Q: The target is ApaG, a Co2+/Mg2+ efflux protein from Bacteroidota, possibly just one domain of it. Its sequence is: METATSSGIRIIVESVYSEHHSMPAASRYLYLYKISIRNLNPFPVQLQKRHWIITSGTGRVEHVWGEGVIGEYPLLATNEVFEYTSSCPLETAIGIMEGEYTFENKISGAYFEVEIPRFLLLAPILLN

The starting design, a 78-residue minibinder, is: GLKLFELGFLLGPARAPDGRPRPSLAFVRVEVDPAELDEVIDELLADYDDLAREAEAAGTPVTEEQVERMVEERLAAR

The predicted pose of the binder on its target:
Amino acid sequence: METATSSGIRIIVESVYSEHHSMPAASRYLYLYKISIRNLNPFPVQLQKRHWIITSGTGRVEHVWGEGVIGEYPLLATNEVFEYTSSCPLETAIGIMEGEYTFENKISGAYFEVEIPRFLLLAPILLN
Amino acid sequence: GLKLFELGFLLGPARAPDGRPRPSLAFVRVEVDPAELDEVIDELLADYDDLAREAEAAGTPVTEEQVERMVEERLAAR
């Protein structure tokens, strides 16, 4: 579990390797992750954009930009929480995700960036 | 009850016309009962394997629109 708070937005990330949906012999590793976003500001905010930086075990880096999350632009009042679950496929048993969300202050109209805490994608491939 | 999930699919390491790598990951929204999530993921991964195989044979990259349509068709058929 990784947590970051920036610009009054708290991000919590929990990730898990999905052994059922993975096929290591074919270099396919699927990871599920849940993100919880809490607005700690005294004003409403709306998530507008995301930017992911995904690094695989070979060192290959992918950048992904998107509008909103899960097809939505969450609008959060003070102390409101939005949660969603997503997946990340990798060709390696280890990787890293990190990035940022772009939010809008719905009172001022100002845009601001919010850190998505860096988290590890790790397959428990150890067999005793 | 139905819950929203997001699934990432690889689009492959195809290149844009200017030679730059294009985005290799698409995120697609899926709304399913959590009890059915594993089965839906299995079905979508199989559908994606077919799509990717066809794209490779054609020498074209898989597009985000193709993956979105693939997911929509699978969910509608359930």

Where do they meet?

A: The binder's first strand pairs with the target's strand at T85 to S87. Its second strand lies against the target's R50, W52, V64, I70 and P89, and its first helix meets the target's H20, H21 and R28. All structures and outcomes here are computed, and no experiment backs the predicted strength of binding.

Q: The binder's E6, in the first strand, forms a salt bridge with the target's R50 and hydrogen bonds with S86 and the I70 backbone. What does E6→D do?

A: Predicted binding is weaker. The strand pairing survives, but those side-chain bonds vanish, and the binder's F27 leaves the target's W52. Aspartate keeps the charge but is one carbon shorter, so it probably cannot reach.

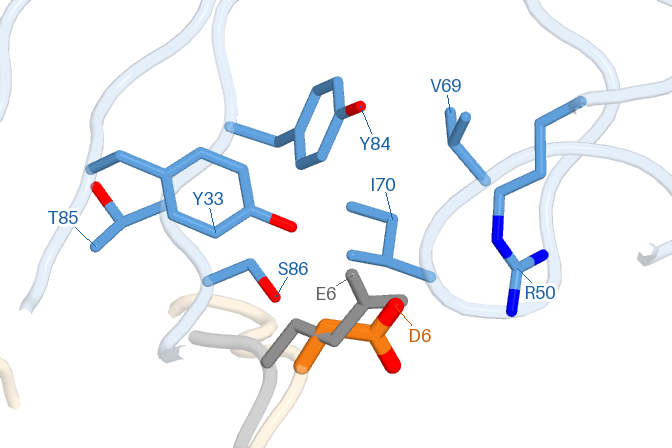
E6→D near the target's R50, I70 and S86, with the old side chain gray, the new one orange and target residues blue. Dashes in these pictures mark polar contacts in a single prediction; the text counts only contacts that most of the models share.

Q: The same glutamate also rests against the target's I70 and S86. What about E6→L?

A: Predicted affinity decreases. Leucine keeps that packing but loses the same bonds and the F27 contact with W52. The position seems to need both reach and a polar tip, so E6 stays.

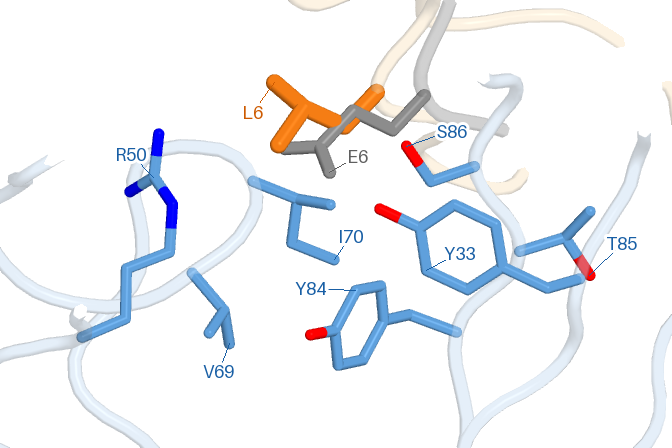
E6→L near the target's R50, I70 and S86.

Q: Earlier in that strand, the binder's L4 leans on the target's I70. How does L4→A fare?

A: Predicted affinity increases, and this mutant becomes the running best. Alanine only grazes the target's I70 and E72, but the binder's R29 gains a salt bridge with E72 and a hydrogen bond to the I70 backbone. The smaller side chain probably makes room for the arginine.

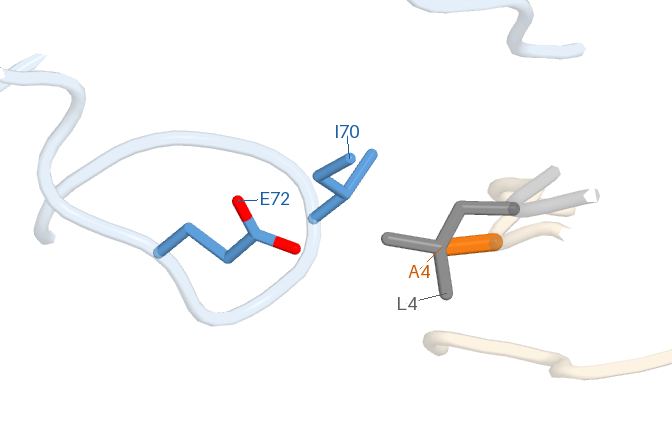
L4→A beside the target's I70 and E72.

Q: With A4 just brushing those two target residues, what follows from A4→I?

A: The mutant is predicted to bind more weakly. Isoleucine sits against I70, and the binder's L25 picks up the target's E62. However, the R29 salt bridge goes, as do hydrogen bonds from the binder's E6 to I70 and G8 to S87. Like leucine, isoleucine may crowd this corner, so A4 stays.

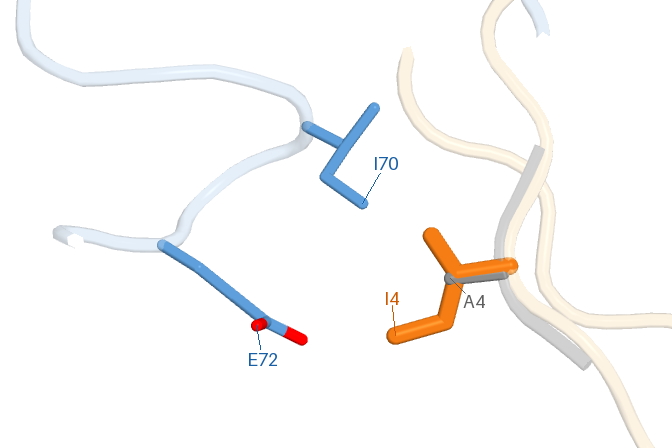
A4→I beside the target's I70 and E72.

Q: The binder's G8, also in the first strand, hydrogen bonds through its backbone to the target's S87. What happens with G8→S?

A: Predicted binding is stronger, making this the running best. A backbone-to-backbone bond is lost, but serine's hydroxyl bonds to both the backbone and side chain of S87, and the binder's A4 settles against I70. A small polar group seems well matched to this strand edge.

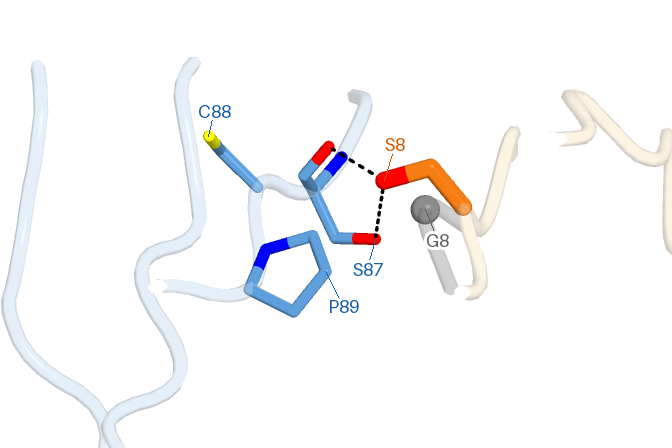
G8→S by the target's S87, C88 and P89.

Q: Along that strand, the binder's A4 touches the target's I70 and F5 touches T85, while L7 and F9 skim S87 and P89. What about A4→Q, F5→I, L7→T and F9→V together?

A: Predicted affinity decreases sharply, and the binder can no longer be placed reliably. Glutamine may crowd position 4, or the other edits may disturb the binder's fold, but their effects cannot be separated.

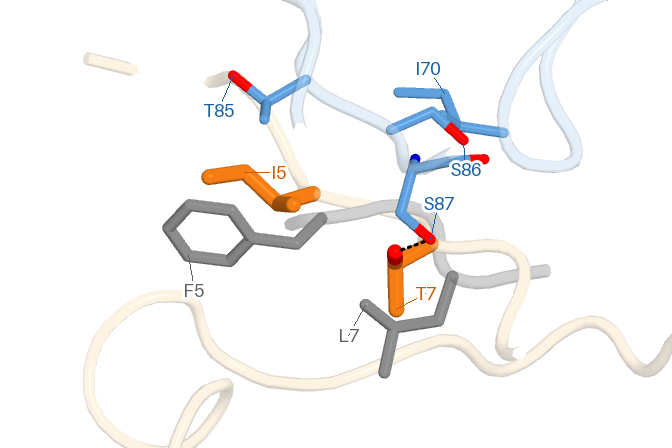
F5→I and L7→T near the target's I70, T85, S86 and S87.

Q: The binder's E54, in the first helix, has no lasting contact with the target. Does E54→S matter?

A: Predicted affinity is essentially unchanged. Serine also stays clear of the target, which probably explains it. The edit is not kept.

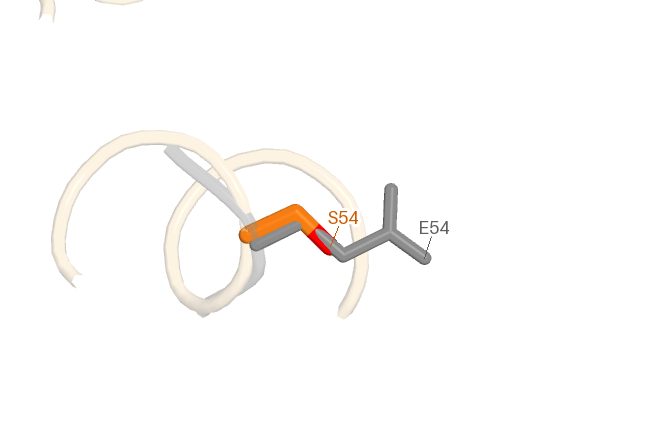
E54→S, with no target residue close enough to draw.

Q: The binder's F5 lies against the target's T85. What does F5→Y do alone?

A: Predicted binding stays about level, and the running best stands. Tyrosine makes the same contact, so the ring appears to serve equally with or without a hydroxyl.

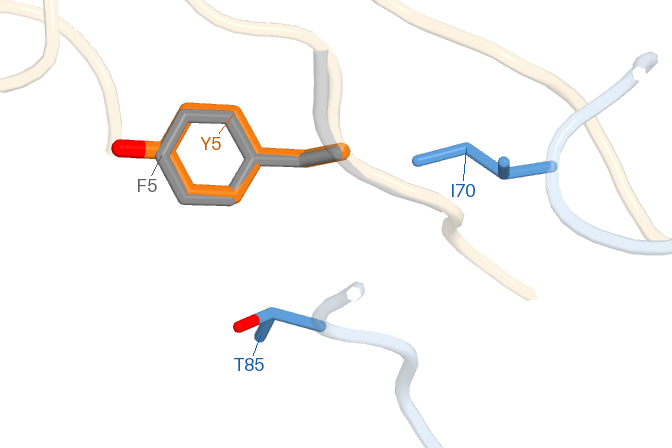
F5→Y near the target's T85 and I70.

Q: In the first helix, the binder's D42 touches and hydrogen bonds to the target's H20. What about D42→G?

A: There is little change in predicted affinity, and the edit is set aside. Glycine gives up H20 and only grazes H21, while the binder's D38 gains hydrogen bonds to both histidines, perhaps compensating.

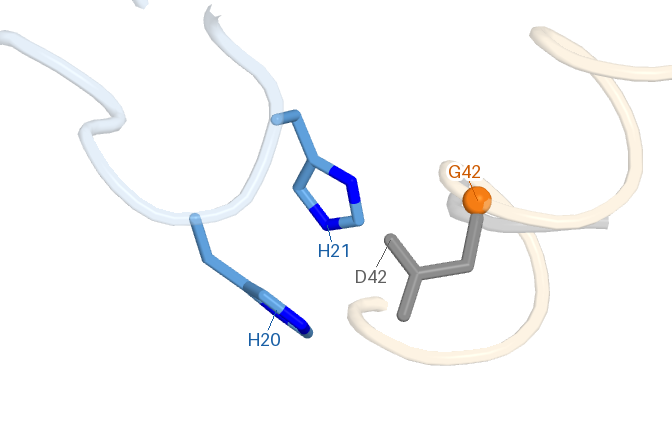
D42→G by the target's H20 and H21.

Q: The binder's L10, in the first strand, rests on the target's P89. How does L10→P fare?

A: Predicted binding is much the same, so L10 remains. Proline still meets P89. It often disrupts strands, but this position lies beyond the stretch paired with the target, which may explain the tolerance.

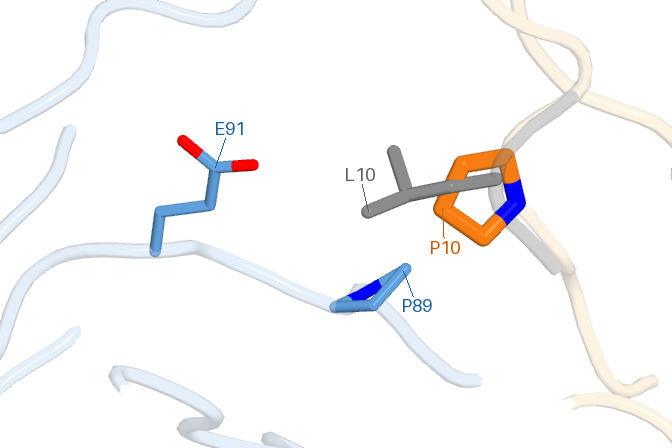
L10→P near the target's P89 and E91.

Q: Returning to the binder's D42 and its bond with the target's H20, what does D42→A do?

A: Predicted affinity again holds steady, and D42 stays. Alanine loses H20, and this time the binder's D38 gains nothing and loses its packing against H21. The bond to H20 therefore seems dispensable even without compensation.

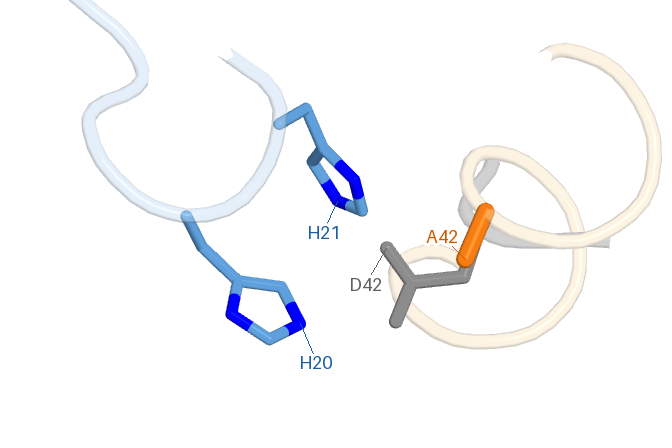
D42→A by the target's H20 and H21.

Q: The binder's E6 bridges to the target's R50, L7 skims S87, L10 touches P89 and D38 meets H21. What comes of E6→Q, L7→F, L10→G and D38→A together?

A: Predicted binding is far weaker, with no trustworthy model of the complex. Glutamine cannot form the salt bridge, a plausible contributor given the earlier E6 mutants, but any of these edits could share the blame.

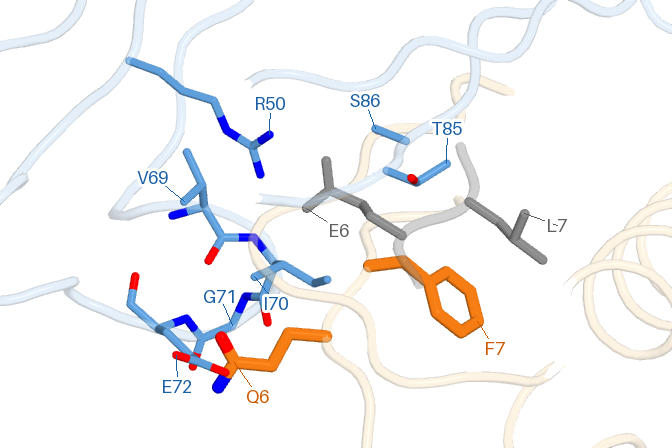
E6→Q and L7→F, laid onto the earlier design's pose, near the target's R50, I70, T85 and S86.

Q: The binder's I41, in the first helix, sits against the target's H21. What about I41→S?

A: Predicted affinity decreases steeply. Serine still touches H21, so the contacts do not explain it. Isoleucine may supply hydrophobic bulk that supports the histidine or holds the helix against the binder's own strands.

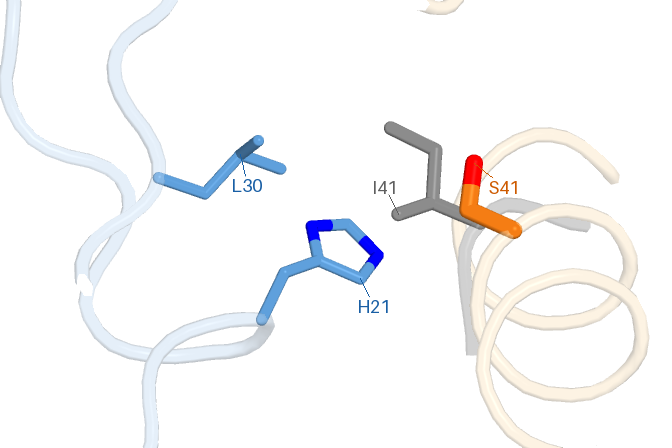
I41→S near the target's H21 and L30.

Q: The binder's F5 touches the target's T85 and L10 touches P89. Its loop residue S24 currently just brushes E62 and V64, and its helix residue E36 makes no consistent contact. What do F5→Y, L10→D, S24→T and E36→D do together?

A: Predicted affinity increases, and all four edits enter the running best. T24 hydrogen bonds to the target's E62 and nestles against it. Y5 keeps T85, D10 retains only a trace of the P89 contact, and D36 stays away from the target. Threonine's added methyl may steady its hydroxyl beside E62, but no mutant isolates that edit, and F5→Y alone makes little difference.

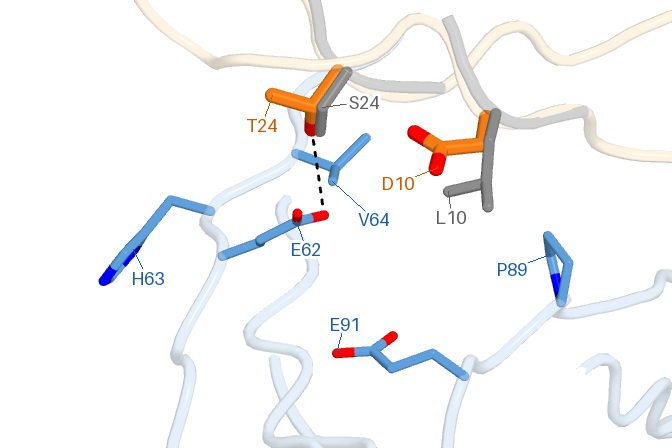
S24→T and L10→D near the target's E62, V64 and P89.

Q: In the second strand, the binder's F27 lies across the target's R50 and V64. What does F27→L do?

A: Predicted binding is weaker, so F27 stays. Leucine hardly reaches either residue. A broad, flat ring probably covers the arginine and valine better than a smaller branched chain.

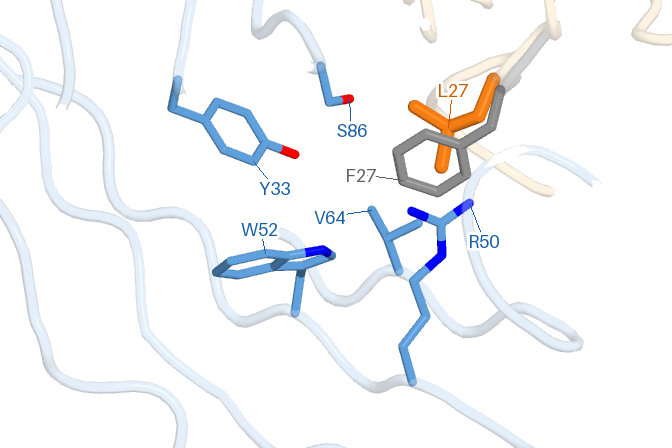
F27→L among the target's R50, W52 and V64.

Q: The binder's L7 skims the target's S87, L25 meets V64 and P89, R29 bonds to I70 and E72, and L45 touches H21. What about L7→F, L25→F, R29→Q and L45→Q together?

A: A large decrease in predicted affinity follows. F25 adds contacts with the target's I54 and E62, Q45 bonds to the H21 backbone, and F7 still just skims S87. But Q29 loses the bonds to I70 and E72, and the binder's D42 no longer presses against H20. Losing arginine may outweigh the added contacts, though the edits are not tested separately.

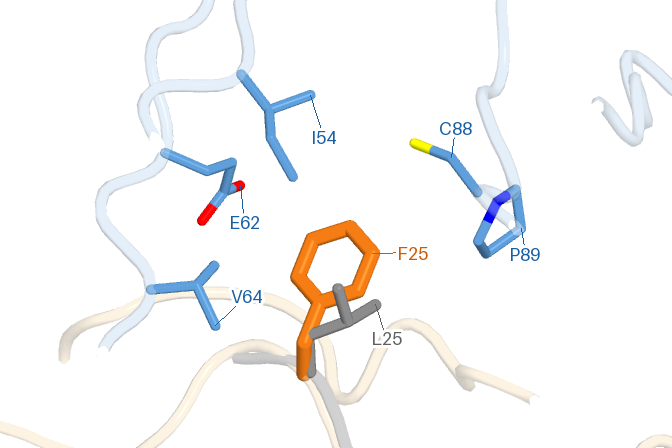
L25→F among the target's I54, E62, V64 and P89.

Q: The binder's A4 and R29 both meet the target's I70, with R29 also bridging to E72, while I41 and D42 touch H21 and H20. How do A4→F, R29→E, I41→L and D42→E fare together?

A: Predicted binding is much weaker, and no dependable binding arrangement emerges. Glutamate at 29 could repel the target's E72, and phenylalanine could crowd position 4, but neither can be singled out.

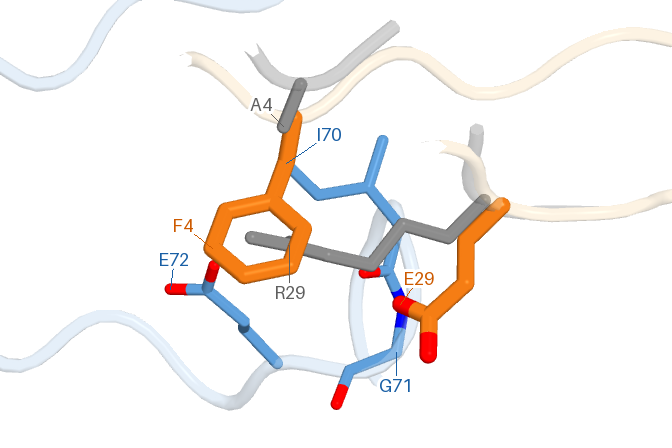
R29→E and A4→F by the target's I70, G71 and E72.

Q: The binder's L45, in the first helix, rests against the target's H21. What happens with L45→V?

A: Predicted affinity decreases, and L45 stays. Valine loses H21 and only grazes the target's R28. It is probably too short, and it is also less suited to a helix.

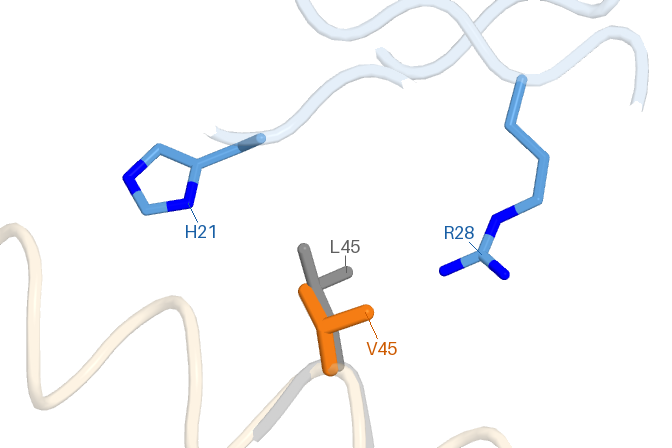
L45→V near the target's H21 and R28.

Q: The binder's R29, in the second strand, bonds to the target's E72 and the I70 backbone. What does R29→P do alone?

A: Predicted binding is far weaker, and R29 is retained. Proline still touches I70 but loses both bonds. The binder's F27 gains contact with W52, while its D42 loses packing against H20. Proline may also distort the strand, so the loss need not reflect charge alone.

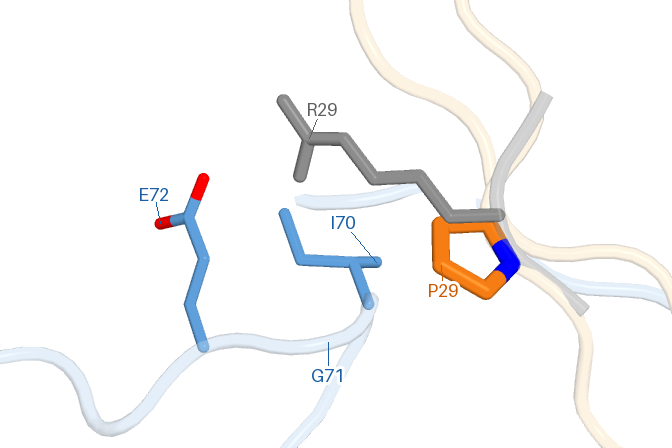
R29→P by the target's I70, G71 and E72.

Q: Which design is best overall?

A: It carries L4→A, F5→Y, G8→S, L10→D, S24→T and E36→D. Its interface is modelled with confidence, and its predicted binding is far stronger than the starting design's. Its sequence is: GLKAYELSFDLGPARAPDGRPRPTLAFVRVEVDPADLDEVIDELLADYDDLAREAEAAGTPVTEEQVERMVEERLAAR

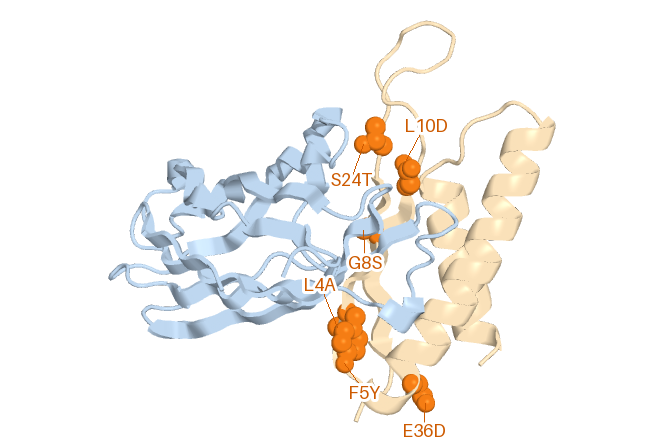
The final complex, with the target pale blue, the binder pale orange and side chains that differ from the start as orange spheres.

Q: What does this target want from a binder?

A: The predictions favor a strand paired with the target's T85 to S87, with glutamate at binder position 6 reaching R50 and serine at 8 bonding to S87. They favor a small residue at 4, apparently leaving room for arginine at 29 to engage the target's E72 and I70 backbone. An aromatic ring at binder position 27 covers the target's R50 and V64, and sizeable hydrophobic side chains at 41 and 45 meet H21.

Threonine at binder position 24, facing the target's E62, is promising but not isolated. The best design also keeps L25 against the target's V64 and P89, D38 against H21 and D49 paired with R28, none tested alone. Binder positions 10, 42 and 54 tolerate the substitutions tried singly, and 5 accepts phenylalanine or tyrosine.

The predictions argue against bulk at 4, a shorter or nonpolar side chain at 6, proline at 29, and smaller side chains at 27, 41 or 45.